The target is a BON domain-containing protein from a Planctomycetales bacterium, possibly just one domain of it: MMTAEPTKPARHSPADIAASILRDSSYQPIRALKCSFRDGVLTIEGRLPNFHMNQLALTAVQDIEGVARIDNKVDVAR

The starting binder is a nanobody of 124 residues: QVQLVESGGGLVQAGGSLKVSCAASGRTSSIYTMAWFRQAPGKEREFVSGINILGGTKYADSVKGRFTISRDNTKNTVSLQMDSLKPEDTAVYYCAADEKFSLVLEREEYYDYWGQGTQVTVSS

A model of the two together, with the target as the first chain:
Amino acid sequence: MMTAEPTKPARHSPADIAASILRDSSYQPIRALKCSFRDGVLTIEGRLPNFHMNQLALTAVQDIEGVARIDNKVDVAR
Amino acid sequence: QVQLVESGGGLVQAGGSLKVSCAASGRTSSIYTMAWFRQAPGKEREFVSGINILGGTKYADSVKGRFTISRDNTKNTVSLQMDSLKPEDTAVYYCAADEKFSLVLEREEYYDYWGQGTQVTVSS
Repeated sequence: MMTAEPTKPARHSPADIAASILRDSSYQPIRALKCSFRDGVLTIEGRLPNFHMNQLALTAVQDIEGVARIDNKVDVAR
Repeated sequence: QVQLVESGGGLVQAGGSLKVSCAASGRTSSIYTMAWFRQAPGKEREFVSGINILGGTKYADSVKGRFTISRDNTKNTVSLQMDSLKPEDTAVYYCAADEKFSLVLEREEYYDYWGQGTQVTVSS
């Protein structure tokens, strides 16, 4: 009895992982951020009300495998 | 555009200490990672230390325990405290800055902005 296997795709992209992490945030502005990934760079973009929330978002996504750099395109409105 | 200006270089005896600083000006709100590289005569430029806006740091093995990088996020200033200096630390020290938040701090090609360098000379 042999298995061929496969099932679902072998991996989720770092952008998908980041989006999932951010959607679990307790803060609505963080949940609304958009993510993309290319060539080791995770891009996050959207609007946040202050710098502290921007640092929270960066902290939340900083340990994703395959991400060497984060391009923070978030607009911080004061 | 961002401009980086190093200061604090000079001549010091082996075993001494020196602090170099780098001030960023211009559109500094986009600077998330800063680092120090150095180049000795006849050698390739090498990574010394880097720091990101969340406080993550990295040091070259040759300077661990002797050098300390620090960053003042409100002024976008990075400093390198160099203790127990050795003649082999003699080099031009360059400040570098990356507009992205980097987790791989030692990659020279990731840095978009560079200062003019400041000379550090350690005599025996």

The site combines a helical patch on the target (F51, Q55, L58, T59), strand residues (V41 and R69 through N72) and loop residues (Q62, V67, A68). The nanobody meets it with Y32 from CDR1, L54 from CDR2, and D98, K100, F101, L103, V104 and Y110 from CDR3. Positions are counted straight along each chain, with no antibody numbering scheme.

Every structure and binding effect here is computed, not measured. Each design makes one edit to the nanobody and is compared with the running best.

Is the L103->I variant a weaker or stronger partner for the target? Stronger, the prediction says. Leucine packs against the target's Q62 and V67 and makes a backbone-to-backbone hydrogen bond with A68. Isoleucine keeps all that and adds packing on A68, R69 and I70, while the binder's V104 gains its own backbone bond to A68. Isoleucine branches close to the main chain and favors extended conformations, which may help CDR3 lie along the target's strand. This becomes the running best.

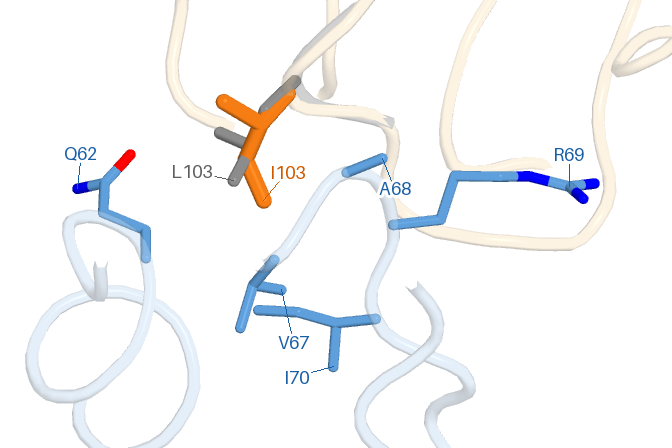
L103->I beside the target's Q62 and V67 through I70, with the old side chain gray, the new one orange and target residues blue. Throughout, dashed lines are the polar contacts of just the one model drawn; the text follows the consensus of the predictions, so the two can differ.

Does L54->K enhance affinity, reduce it or leave it alone? It is predicted to reduce it sharply. Leucine rests on Q55, L58 and T59 of the target's helix, but with lysine the binder has no reliable placement. A long, charged side chain probably suits this uncharged patch poorly.

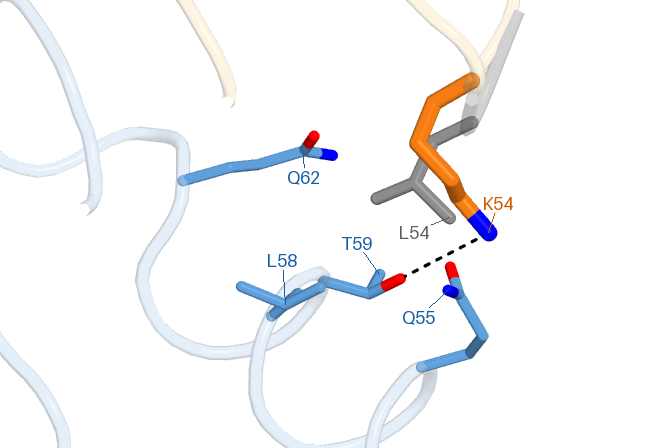
L54->K with the target's Q55, L58, T59 and Q62.

Would L54->G strengthen the binder's grip? No, the modelled grip weakens. Glycine only grazes the target's T59 and Q62. The binder's I53 gains a backbone hydrogen bond to Q55 and F101 reaches Q62, but K100 leaves the target's V41 and I103 leaves I70. The new contacts apparently cannot replace leucine's packing.

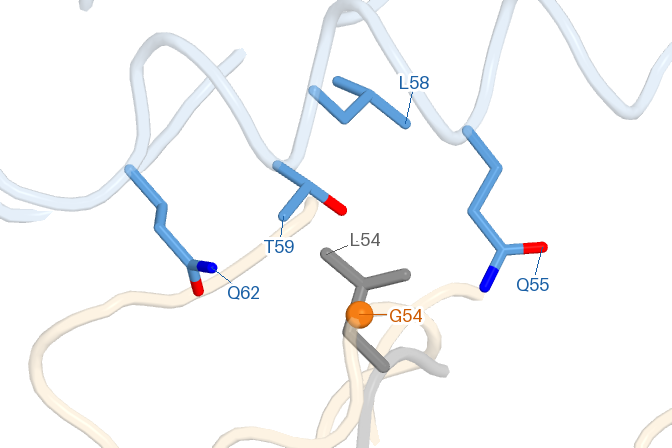
L54->G with the target's Q55, L58, T59 and Q62.

Does S102->N make a weaker or a stronger partner? Much stronger, by prediction. Serine hardly reaches the target's A68 and R69, whereas asparagine hydrogen-bonds to R69. Its longer side chain ends in an amide, a good partner for arginine, and that likely explains the gain. N102 joins I103 in the running best.

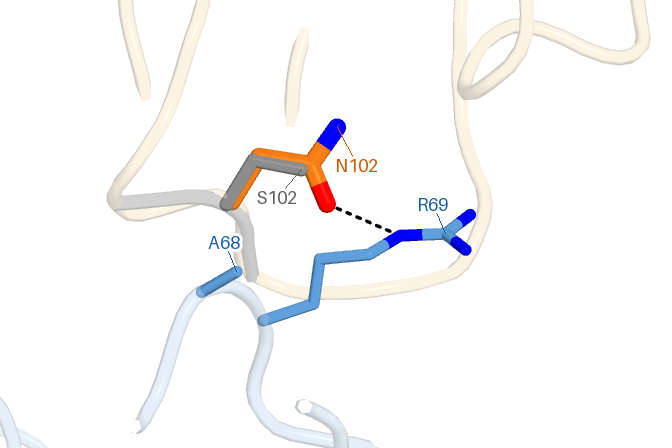
S102->N with the target's A68 and R69.

How should we categorize F101->M? As strongly affinity-reducing in the model. Phenylalanine packs on the target's L58 and I70 and pairs its backbone with I70, bridging helix and strand. With methionine, no dependable complex emerges. Both are hydrophobic, so the ring's breadth and rigidity seem to matter.

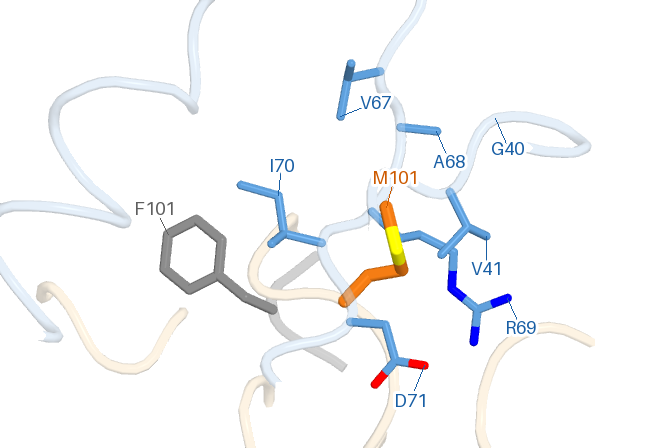
F101->M, laid onto the earlier design's pose, with the target's G40, V41 and V67 through D71.

Would Y110->D tighten the hold on the target? No, predicted binding is far weaker. Aspartate keeps tyrosine's packing and backbone hydrogen bond with the target's R69 and even adds a salt bridge, while the binder's N102 gains packing there too. However, the contact with A68 goes, and the binder's R107 now sits near R69, positive against positive. A new charge pair seems a poor trade for the ring.

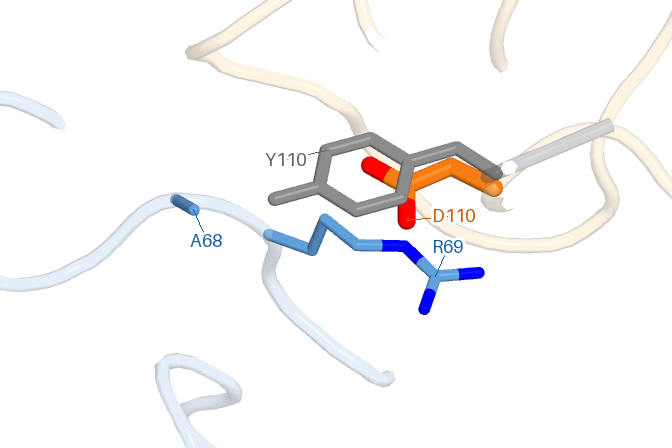
Y110->D with the target's A68 and R69.

Is the Y32->S variant a weaker or stronger partner? Apparently neither, as computed binding hardly moves. Tyrosine packs on the target's L58 and N72 and hydrogen-bonds to N72, while serine makes no lasting contact. Elsewhere, the binder's N102 gains packing on R69 and Y110 loses its backbone bond to it. Tyrosine's contacts look dispensable, but the running best stays as it is.

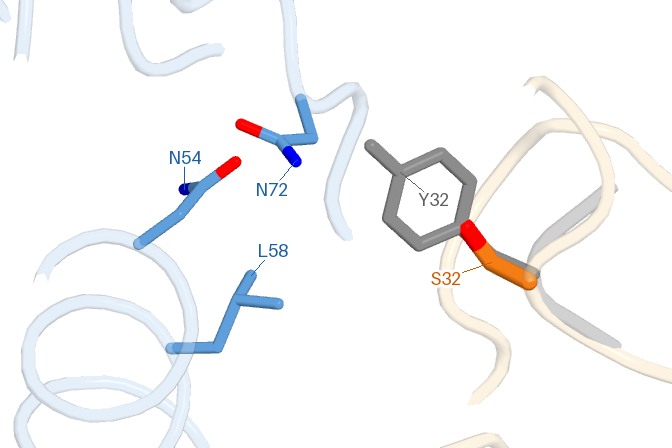
Y32->S with the target's N54, L58 and N72.

Is L54->S affinity-enhancing, reducing or neutral? Reducing, according to the prediction. Serine hydrogen-bonds to the target's T59 but gives up leucine's packing on Q55, L58 and T59, and the binder's I103 loses touch with I70. As with glycine, a small side chain probably leaves too much of the helix uncovered.

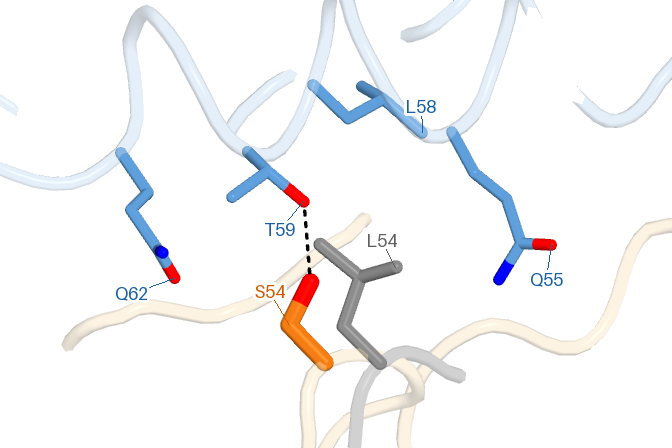
L54->S with the target's Q55, L58, T59 and Q62.

Would Y32->L improve the grip? Yes, it is expected to strengthen binding. Leucine still packs on the target's N72, though without tyrosine's hydrogen bond or its contact with L58, and the binder's I53 now packs on the target's F51. Since serine brought no gain, removing the ring is not enough. A compact hydrophobic side chain may help the neighboring CDR2 settle against the helix. L32 is carried into the running best.

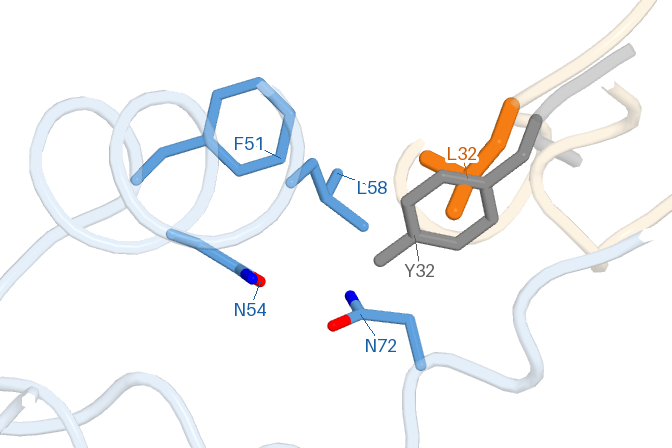
Y32->L with the target's F51, N54, L58 and N72.

Does Y110->T give a weaker or stronger partner? A far weaker one, the model suggests. Threonine preserves the packing and backbone bond with the target's R69, and the binder's N102 gains packing there, but the A68 contact is lost again. Threonine is uncharged, so the missing ring is the likelier common cause here and with aspartate.

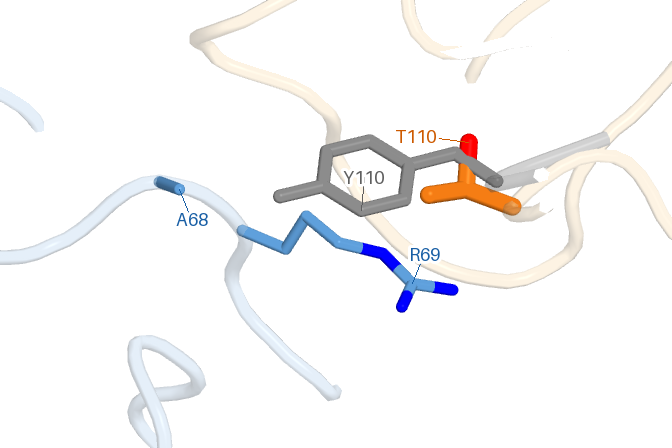
Y110->T with the target's A68 and R69.

Which category does D98->T fall into? Affinity-reducing, and by a wide predicted margin. Aspartate forms a salt bridge with the target's R69, whereas neutral threonine holds no stable contact. The binder's N102 also loses its hydrogen bond to R69, and K100 slips off the target's V41. The acid may hold the arginine in place for its other partners.

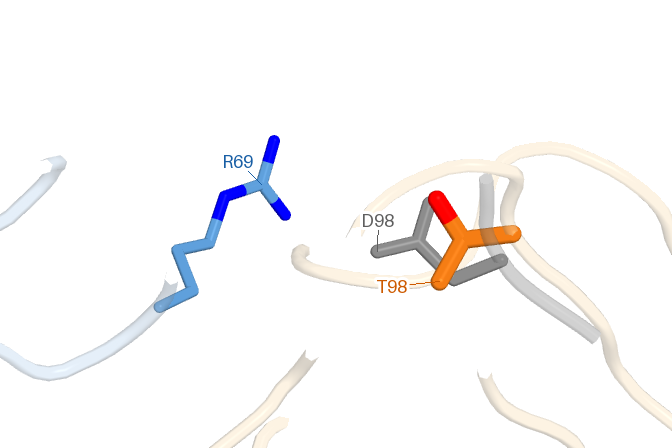
D98->T with the target's R69.

Would going back, with N102->S, strengthen the grip? No, it weakens in the prediction. The hydrogen bond to the target's R69 gives way to a faint touch on A68 and R69, and the binder's I103 swaps packing on V67 for R69. Asparagine's advantage therefore seems to persist with L32 in place.

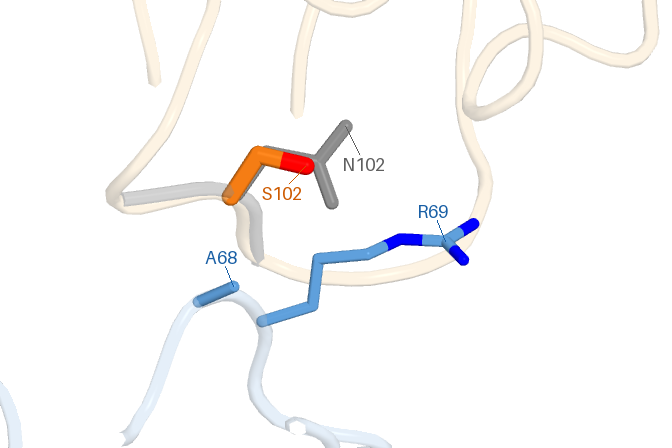
N102->S with the target's A68 and R69.

Is the L54->F variant weaker or stronger as a partner? Much weaker, as computed. Phenylalanine keeps the target's Q55 and L58 and reaches F51, but lets go of T59. That exchange alone hardly explains so large a drop. The ring may simply be the wrong shape for a spot that leucine fits.

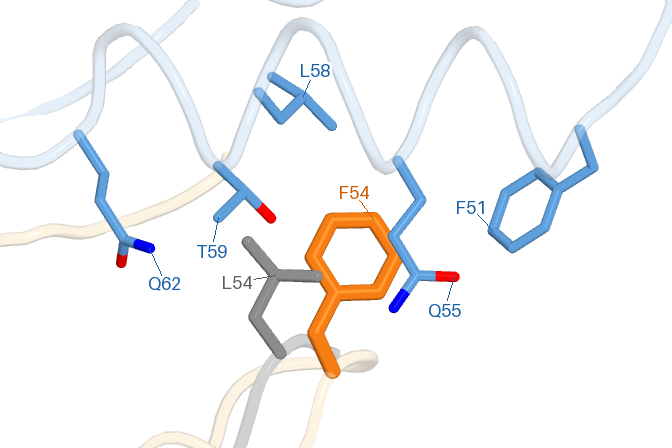
L54->F with the target's F51, Q55, L58, T59 and Q62.

Does K100->W count as enhancing, reducing or neutral? Reducing, in terms of predicted affinity. Tryptophan packs on the same target residues as lysine (V41, R69 and D71), adds a hydrogen bond to D71 and removes a positive charge from beside R69. That all sounds favorable, so the contacts do not account for the result.

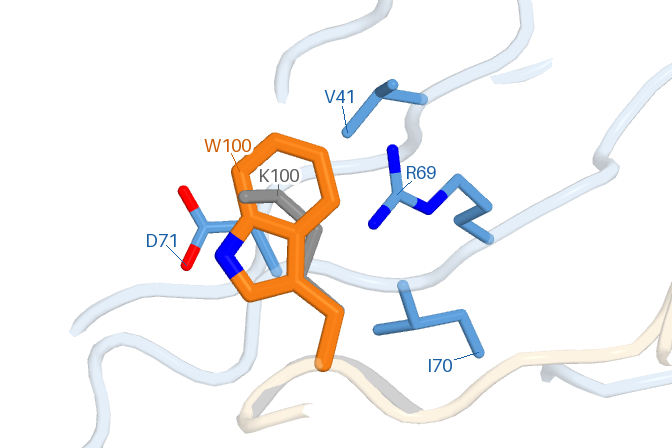
K100->W with the target's V41, R69, I70 and D71.

Would Y110->P firm up the grip? No, the modelled grip is far weaker. Tyrosine covers the target's A68 and R69 and bonds to R69 through its backbone, while the proline design finds no trustworthy position. Like aspartate and threonine, proline lacks the aromatic ring, and it may also distort the backbone.

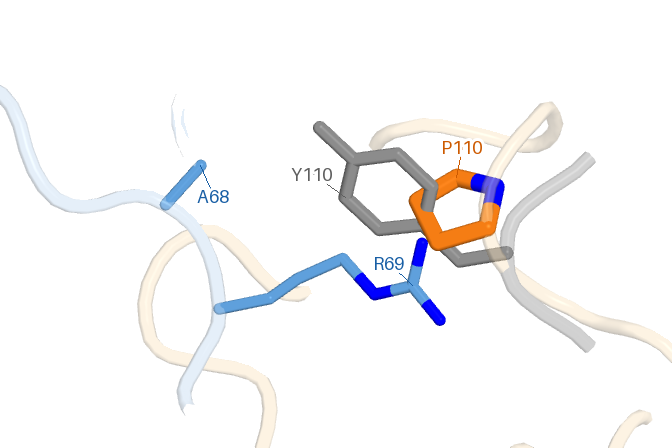
Y110->P with the target's A68 and R69.

Does I53->L make a weaker or stronger partner? Neither, going by the prediction. Both side chains pack on the target's F51, although the binder's I103 loses its packing on A68. This contact seems content with either isomer, and the running best keeps isoleucine.

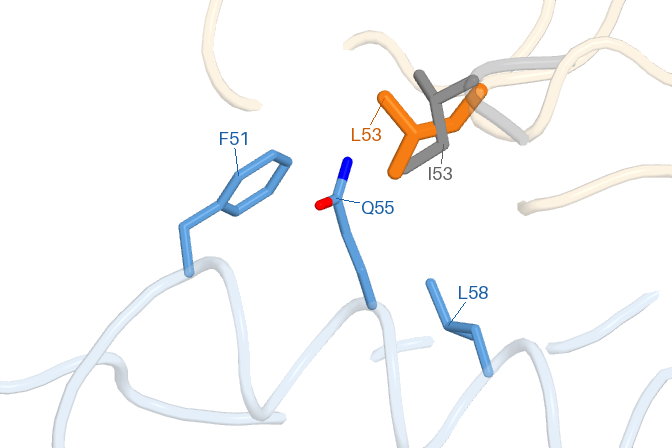
I53->L with the target's F51, Q55 and L58.

How does I103->G rate for affinity? It brings a large predicted loss. Isoleucine packs on the target's Q62, V67, A68 and I70 and pairs its backbone with A68. With glycine, the binder cannot be placed with any confidence. Losing the side chain likely both removes that packing and loosens the backbone.

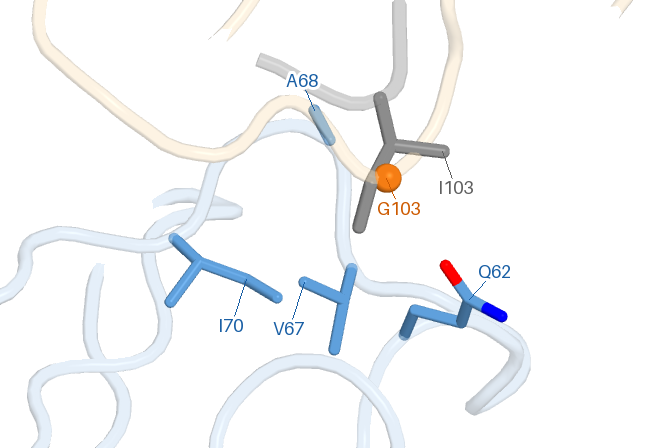
I103->G with the target's Q62, V67, A68 and I70.

The best design overall carries Y32->L, S102->N and L103->I. It is predicted to bind far better than the starting nanobody, with a confidently modelled interface: QVQLVESGGGLVQAGGSLKVSCAASGRTSSILTMAWFRQAPGKEREFVSGINILGGTKYADSVKGRFTISRDNTKNTVSLQMDSLKPEDTAVYYCAADEKFNIVLEREEYYDYWGQGTQVTVSS

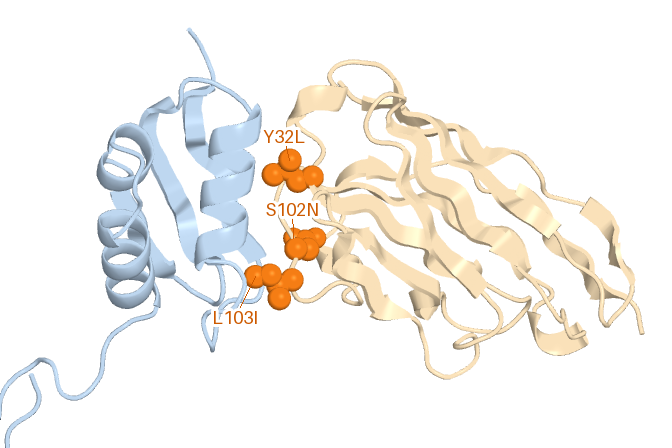
The whole final complex, with the target pale blue, the binder pale orange and the side chains that differ from the start as orange spheres.

What does this target want from a binder? The predictions favor a CDR3 that pairs its backbone with the target's A68 and I70 through binder positions 101, 103 and 104. They prefer an aromatic ring at 101 and a branched hydrophobic side chain at 103, with isoleucine ahead of leucine. Around the target's R69, they favor an acid at binder position 98, asparagine at 102 and tyrosine at 110. Lysine does better than tryptophan at 100.

In the other loops, the predictions favor leucine at 54 against the target's helix, either isoleucine or leucine at 53 against its F51, and leucine at 32 against its N72.

They argue against shrinking, charging or enlarging position 54, giving up the rings at 101 and 110, neutralizing 98, or stripping the side chain from 103. An extra polar contact is no guarantee either: S54, D110 and W100 each add one, and each lowers predicted binding.